# Side-chain swaps in an antibody Fv against ClpX

The target was ClpX, the ATP-binding subunit of the ATP-dependent Clp protease, from Achromobacter.

Target sequence: MDENNKKSPRRKKQPTVLHCSFCDKSQDEVHKLIARENPPGKKALTICDECVEMCTEIINDQGLVEAENSPKALYKYIVRQNQIIDDARDRANKALDLLSVSMPPASGSQH

Starting Fv, numbered sequentially along each chain: VH: EVQLVESGGGLVQPGGSLRLSCAASGFIFSLRHMSWVRQAPGKGLEWVSLISKSGSTDYADSVKGRFIISRDNSKNTLYLQMNSLRAEDTAVYYCARLLASAILAVWGQGTTVTVSS VL: DIQLTQSPSFLSASVGDRVTITCRASQGIKARRAWYQQKPGKAPKLLIYGASILQSGVPSRFSGSGSGTEFKLTISSLQPEDFATYYCQQAFPSSPPTFGQGTRLEIK

Here is the predicted structure of the unmutated complex.
């Protein structure tokens, strides 16, 4: 048993440098380190910005491979890409309102 | 049937230049990052250069300033211009398609460059 | 730069054997790794990437394991076509890819 109590109270053997759970780089070696909210008694799980990018790239590559090999998957890929473009265009158009003081609006543009 | 086919290797004297090509087929070339990797005779693998789908480039220190990677998406072709060649550049040069994070998912069969006087 | 050292450099084994090749990194790399197979006169072929993801078409007898600075490629039942040289690789996007020196596997 028992343990535990040992001593515990050195609750501060810090400074504790957090490390990415996916690549083991320290928080000082990466731009951002993201941690999950920990349930009581659980250790932190973390992921750094570089590993988020890696995971995103792997997921995107797998989707592109599927699209290259299946007409159904290609159609879904195209629909998703068009939605992303539409969302980005909408955000860009709304951001143009922030230029109303320093730039004239584009004349003759969209409806 | 994804294919990468390298060409342009040969015998060249030190200080010379050579341009390698890699013809790609079976995938959407303009959406993929590409890389060159070389292997000297009897040796292991050495990364040479990469070019992103957007055209950003990076090079190994051993070739920086001498080699130029480029791509022509309209021809589905990757290039490596090699200048100021040295004996230590002698190798089989492989064209590779990247899967994320510098992972080399698809390789060509290679083209041989020999730099010798 | 992250240096990778493979062990063993050469391995001779019989068909049906369980074979393990170890790669040690100069710092932790965890999921940032890959394994390649190269047969004589041929280009390398991706076997495993990430922690243990098999590339499409790779037989299930190949597996990857390990954590921290040490990771392993295991072939659970060696086949005659597994005669090759095997390379490990670190896969950090912010640094140049580096490879282990290779492990040549010969089948008795």
């Amino acid at each position: 048993m028992d343990e535990n109590n040992k001593k515990s109270p050195r609750r501060k053997k810090q400074p504790t440098v957090l490390h990415c759970s996916f690549c083991d780089k320290s928080q000082d070696e990466v731009h951002k380190l993201i941690a999950r909210e920990n349930p009581p008694g659980k250790k932190a799980l973390t992921i750094c910005d570089e590993c988020v990018e890696m995971c995103t790239e792997i997921i995107n590559d797998q989707g592109l491979v599927e699209a290259e090999n299946s007409p159904k998957a290609l159609y879904k890929y195209i629909v998703r890409q068009n939605q992303i473009i539409d969302d980005a265009r909408d955000r860009a158009n709304k951001a143009l309102d922030l230029l109303s003081v320093s730039m004239p609006p584009a004349s003759g543009s969209q409806h | 049937e994804v294919q990468l086919v390298e060409s342009g290797g040969g015998l060249v004297q030190p200080g010379g230049s050579l341009r390698l090509s890699c013809a790609a087929s079976g995938f959407i070339f303009s959406l993929r990052h590409m890389s060159w990797v070389r292997q000297a005779p009897g040796k292991g693998l050495e990364w040479v250069s990469l070019i992103s789908k957007s055209g950003s480039t990076d090079y190994a220190d051993s070739v920086k300033g001498r080699f130029i990677i480029s791509r022509d998406n309209s021809k589905n072709t990757l290039y490596l211009q090699m200048n100021s060649l040295r004996a230590e550049d002698t190798a089989v040069y492989y064209c590779a398609r990247l899967l994320a994070s510098a992972i080399l998912a698809v390789w060509g069969q290679g083209t041989t460059v020999t730099v010798s006087s | 730069d992250i240096q990778l050292t493979q062990s063993p450099s050469f391995l001779s084994a019989s068909v049906g054997d369980r074979v393990t090749i170890t790669c040690r990194a100069s710092q932790g790399i965890k999921a940032r790794r890959a394994w390649y197979q190269q047969k004589p006169g041929k280009a390398p072929k991706l076997l495993i990437y990430g922690a243990s993801i098999l590339q499409s078409g790779v037989p299930s007898r190949f597996s990857g394991s390990g954590s921290g600075t040490e990771f392993k490629l295991t072939i659970s039942s060696l086949q005659p076509e597994d005669f090759a040289t095997y390379y490990c690789q670190q896969a950090f996007p912010s640094s140049p890819p580096t490879f282990g020196q290779g492990t040549r596997l010969e089948i008795k």

Binding was never measured; all structures and outcomes below are computed predictions.

## 1. Light-chain p.Arg32Trp

Compared with the starting design, the p.Arg32Trp mutant had a firmer predicted hold on the target. In CDR-L1, arginine had touched target Cys23, Cys51 and Met54 and hydrogen-bonded to the Glu50 backbone. Tryptophan lay against target Phe22, Cys51, Met54, Cys55 and Ile58, a nonpolar patch that probably suited a broad ring better than a charge. Light-chain Pro93 and Ser94 also gained contacts with target Glu50. This mutant became the current lead.

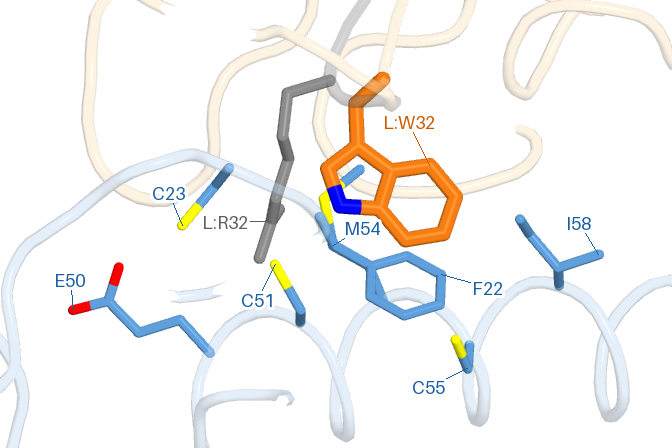
Light-chain p.Arg32Trp near target Phe22, Cys51, Met54 and Ile58, with the old side chain gray, the new one orange and target residues blue. The close-ups each come from a single predicted structure, whose polar contacts are dashed; the text goes by what most predictions agree on, which may be fewer bonds.

## 2. Heavy-chain p.Leu31Phe + light-chain p.Ala31Ser

Predicted affinity went down for this mutant. Heavy-chain Phe31 met target Leu64 as leucine had, and light-chain Ser31 kept alanine's backbone hydrogen bond and contact with target Phe22. The contacts did not explain the decline, and neither swap was retained.

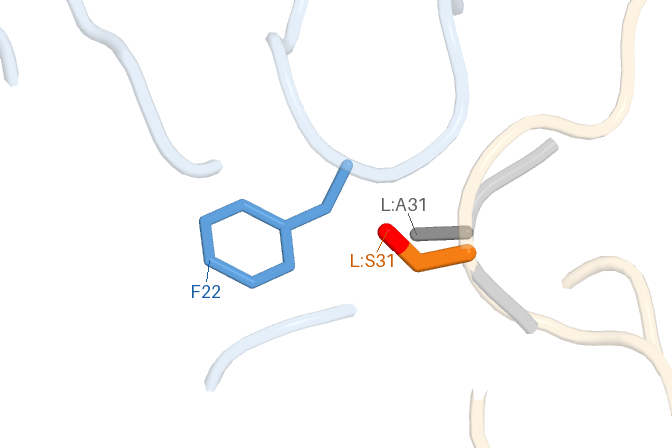
Light-chain p.Ala31Ser beside target Phe22.

## 3. Heavy-chain p.Leu99Phe

The p.Leu99Phe mutant was modelled to bind more weakly than the current lead. This CDR-H3 position still touched target Ile58 and Asp61, but light-chain Tyr49 lost Ile58, and light-chain Lys30 came near the like-charged target Lys43. The bulkier ring may have disturbed the fit, and leucine stayed.

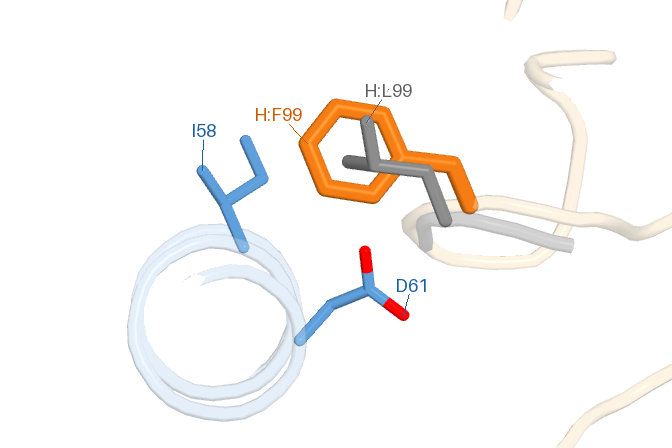
Heavy-chain p.Leu99Phe with target Ile58 and Asp61.

## 4. Heavy-chain p.Ser101Arg

With p.Ser101Arg, the Fv was predicted to be an essentially unchanged partner. Arginine lost serine's contact with target Met54 but kept the backbone hydrogen bond to target Glu57, which needs no particular side chain. The current lead stood.

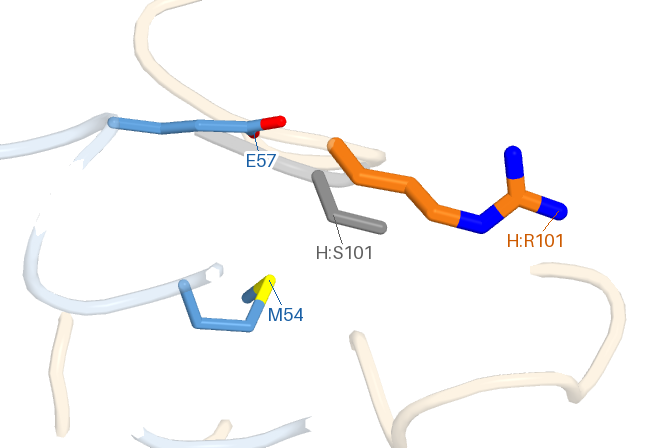
Heavy-chain p.Ser101Arg near target Met54 and Glu57.

## 5. Heavy-chain p.Leu31Glu

Against the current lead, the computed hold of the p.Leu31Glu mutant was neither firmer nor looser. Glutamate rested on target Leu64 as leucine had, suggesting that this CDR-H1 contact did not require a hydrophobic residue. The swap was not adopted.

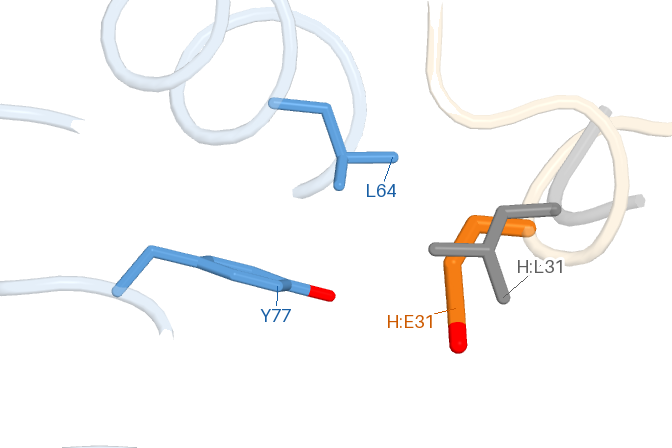
Heavy-chain p.Leu31Glu near target Leu64 and Tyr77.

## 6. Heavy-chain p.Ser101Arg + light-chain p.Phe92Arg

Predicted affinity went up for this pair. In CDR-L3, Phe92 had leaned on target Cys23 and Lys25; Arg92 kept the Lys25 contact and hydrogen-bonded to the Cys23 backbone. Light-chain Trp32 gained a hydrogen bond to the target Phe22 backbone, and heavy-chain Ala100 took up the target Met54 contact that position 101 lost.

Because p.Ser101Arg alone had been neutral, the gain probably came from Arg92, a hydrogen-bond donor facing a loop backbone, although cooperation between the swaps remained possible. Both entered the current lead.

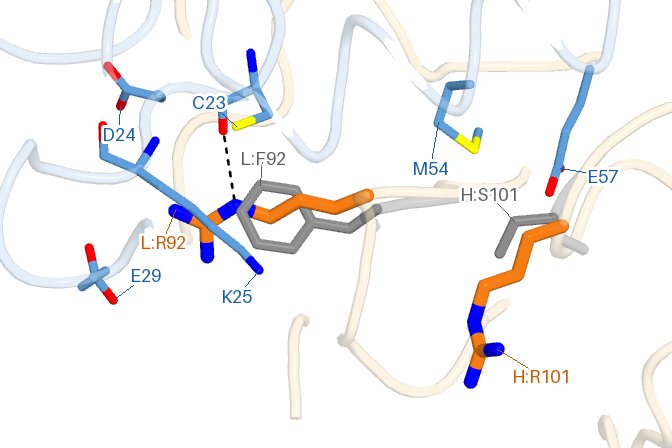
Light-chain p.Phe92Arg and heavy-chain p.Ser101Arg with target Cys23, Lys25, Met54 and Glu57.

## 7. Heavy-chain p.Arg32Met + light-chain p.Lys30His

This mutant was expected to bind more weakly than the current lead. Heavy-chain Met32 touched target Asp61 and Leu64 but could not reproduce arginine's salt bridges to Asp61 and Glu68. Heavy-chain Lys53 and Arg97 took over those pairings, while heavy-chain Ile28 and Arg101 lost their backbone hydrogen bonds to the target. Light-chain His30 left target Cys23 and hydrogen-bonded to Asp24. Removing a charge from an acidic helix face was a plausible cause, but the swaps were not separated. Both were dropped.

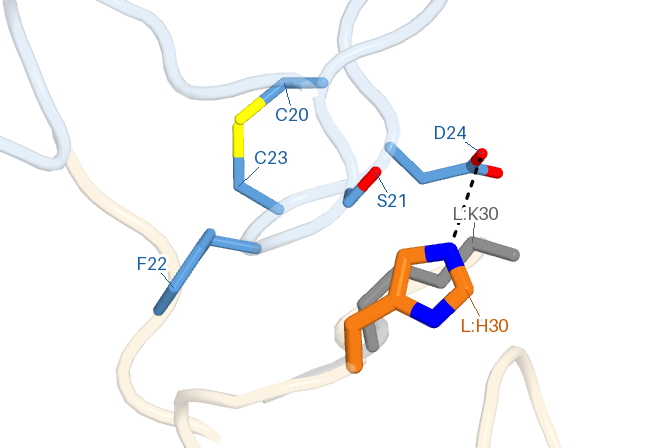
Light-chain p.Lys30His against target Ser21, Phe22, Cys23 and Asp24.

## 8. Light-chain p.Trp32Ile

The p.Trp32Ile swap made the Fv a looser predicted partner. Isoleucine reached only target Met54, giving up Cys23, Cys51, Cys55, Ile58 and the hydrogen bond to Phe22. Light-chain Tyr49 also lost target Ile58. Hydrophobicity without the ring's breadth was apparently insufficient, and tryptophan remained.

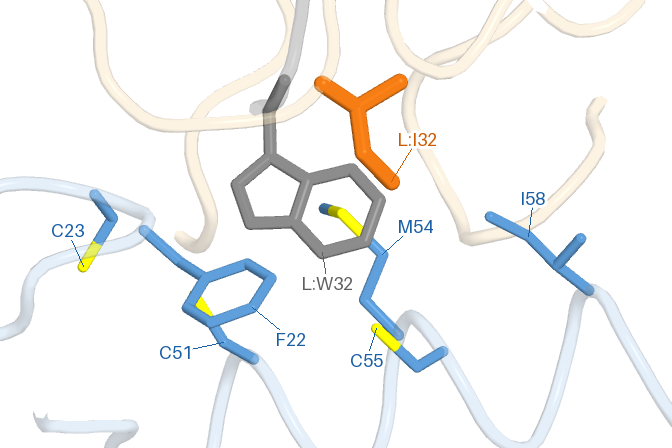
Light-chain p.Trp32Ile with target Phe22, Cys51, Met54, Cys55 and Ile58.

## 9. Heavy-chain p.Arg101Pro + light-chain p.Gly28Asp

This mutant's modelled grip was about as firm as the current lead's. Heavy-chain Pro101, lacking a backbone NH, traded the hydrogen bond to target Glu57 for packing against Met54 and Glu57. Light-chain Asp28 touched the like-charged target Asp24, which glycine had only grazed. The effects may have been small or offsetting; neither swap was kept.

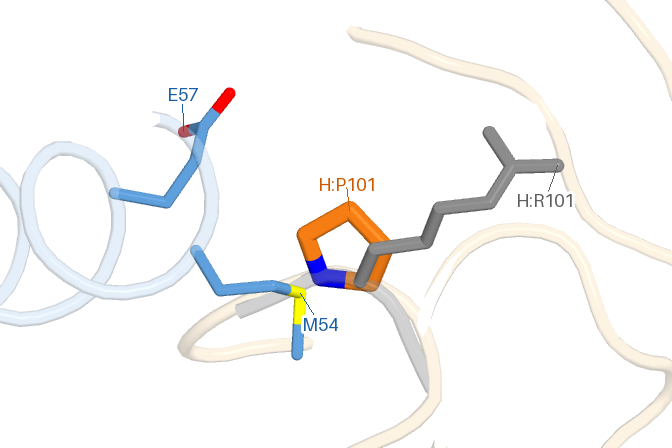
Heavy-chain p.Arg101Pro beside target Met54 and Glu57.

## 10. Heavy-chain p.His33Lys + light-chain p.Gly28Met

Predicted affinity stayed about the same. Heavy-chain Lys33 replaced histidine's hydrogen bond to target Glu57 with a salt bridge, and light-chain Met28 settled against target Asp24. Heavy-chain Ala100 lost target Met54, and light-chain Trp32 exchanged its hydrogen bond to target Phe22 for packing. With no net gain, the current lead stood.

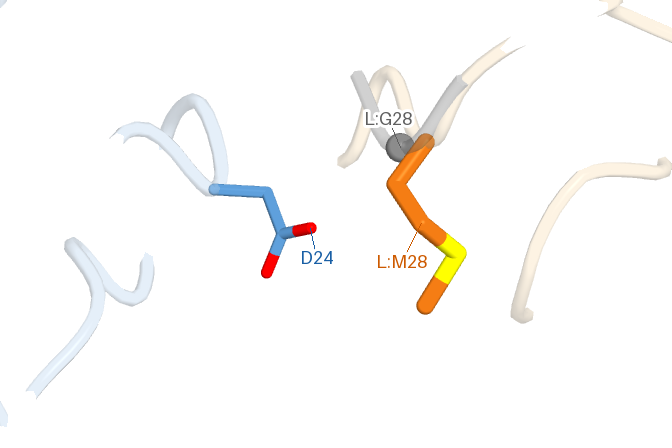
Light-chain p.Gly28Met beside target Asp24.

## 11. Light-chain p.Ile29Phe

The p.Ile29Phe mutant was computed to bind about as strongly as the current lead. Like isoleucine, phenylalanine only skimmed the target loop around Phe22 and Cys23. Light-chain Trp32 again lost its hydrogen bond to target Phe22, suggesting that this bond was dispensable. Isoleucine stayed.

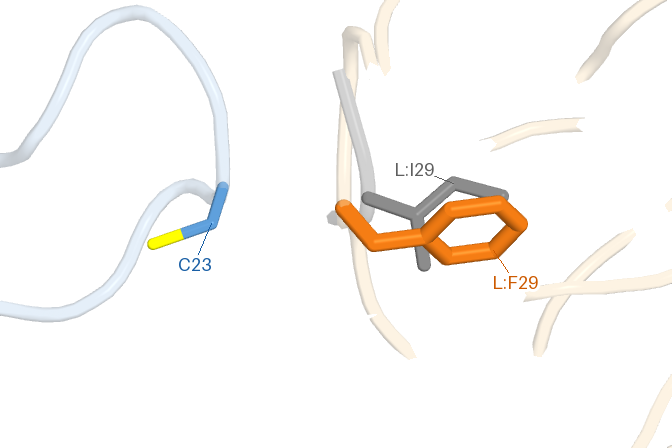
Light-chain p.Ile29Phe near target Cys23.

## 12. Heavy-chain p.Leu31Tyr + light-chain p.Pro93Gly

These swaps yielded a looser predicted partner. Heavy-chain Tyr31 kept target Leu64 and reached Tyr77, and light-chain Arg92 gained a salt bridge to target Glu29. However, light-chain Gly93 lost proline's backbone hydrogen bond to target Lys25 and its packing against Glu50 and Met54. Glycine may also have made CDR-L3 more flexible, but the tyrosine could not be excluded as a cause. Neither swap was retained.

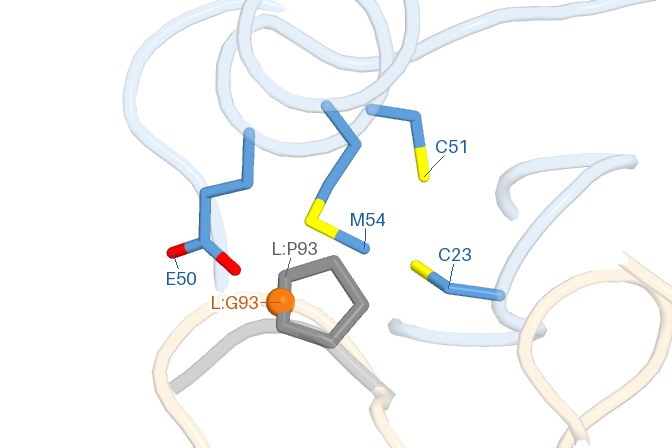
Light-chain p.Pro93Gly near target Glu50 and Met54.

## 13. Heavy-chain p.Arg101Lys + light-chain p.Gly28Arg

The predicted hold of this mutant matched the current lead's. Heavy-chain Lys101 preserved the backbone hydrogen bond to target Glu57. Light-chain Arg28 formed a salt bridge with target Asp24 but also approached target Lys43, whose like charge may have cancelled any benefit. Both swaps were set aside.

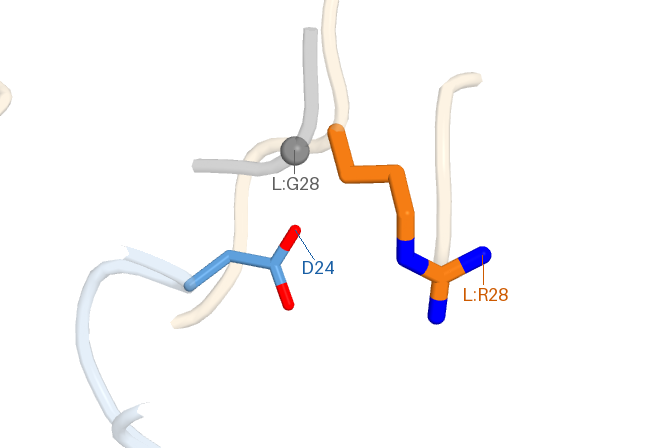
Light-chain p.Gly28Arg beside target Asp24.

## 14. Heavy-chain p.His33Tyr + light-chain p.Gly28Lys

Computed affinity was essentially unchanged. Heavy-chain Tyr33 lost histidine's hydrogen bond to target Glu57, while heavy-chain Arg101 gained a salt bridge to target Glu53. Light-chain Lys28 touched target Asp24 without a salt bridge. Such polar contacts seemed to matter little overall, and the current lead was kept.

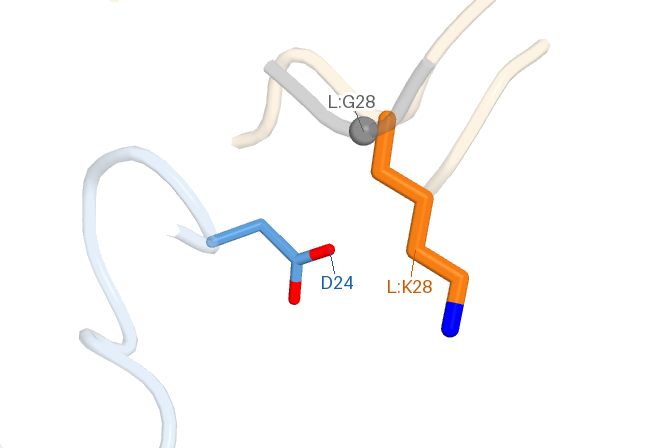
Light-chain p.Gly28Lys beside target Asp24.

## 15. Heavy-chain p.Leu98Asn

The p.Leu98Asn mutant was predicted to bind about as well as the current lead. Both leucine and asparagine made only marginal contact with target Asp61, so polarity at this CDR-H3 position probably had little to act on. Leucine remained.

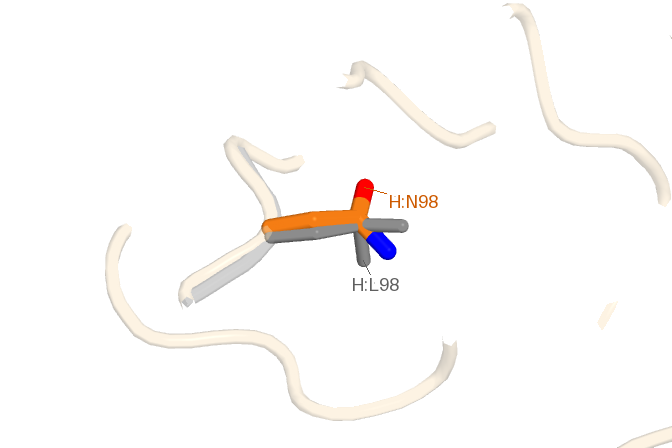
Heavy-chain p.Leu98Asn, with no target residue close enough to be drawn.

## The final design and the target's preferences

The best design was mutant 6, carrying light-chain p.Arg32Trp + p.Phe92Arg and heavy-chain p.Ser101Arg. Its predicted binding was far better than the starting design's, with moderate confidence in the modelled interface.

Final sequence: VH: EVQLVESGGGLVQPGGSLRLSCAASGFIFSLRHMSWVRQAPGKGLEWVSLISKSGSTDYADSVKGRFIISRDNSKNTLYLQMNSLRAEDTAVYYCARLLARAILAVWGQGTTVTVSS VL: DIQLTQSPSFLSASVGDRVTITCRASQGIKAWRAWYQQKPGKAPKLLIYGASILQSGVPSRFSGSGSGTEFKLTISSLQPEDFATYYCQQARPSSPPTFGQGTRLEIK

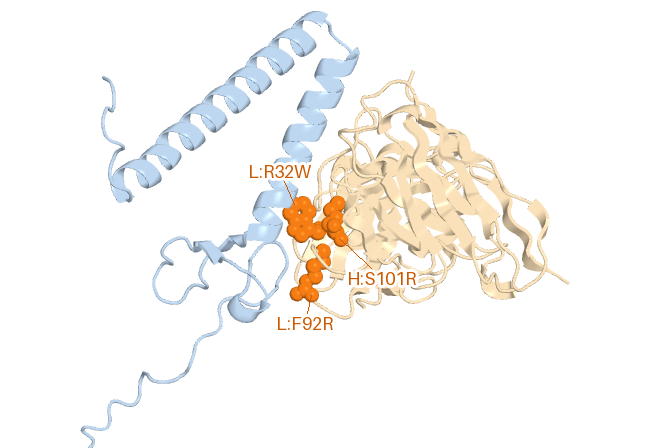
The final complex, with the target pale blue, the binder pale orange and side chains that differ from the start as orange spheres.

The predictions most clearly favored a broad aromatic residue at light-chain 32, where tryptophan covered target Cys51, Met54, Cys55 and Ile58 and outperformed both arginine and isoleucine. They also favored arginine at light-chain 92, bonding to the target Cys23 backbone, and leucine over phenylalanine at heavy-chain 99. Paired swaps suggested, less firmly, keeping light-chain Pro93 against target Glu50 and Met54 and the positive charge of heavy-chain Arg32 between target Asp61 and Glu68.

Light-chain 28 and 29 and heavy-chain 33, 98 and 101 appeared tolerant, and added salt bridges there brought no net predicted gain. The changes to avoid were shrinking light-chain Trp32 and enlarging heavy-chain Leu99. Aromatic residues at heavy-chain 31 were also suspect, although they were only tested alongside other swaps.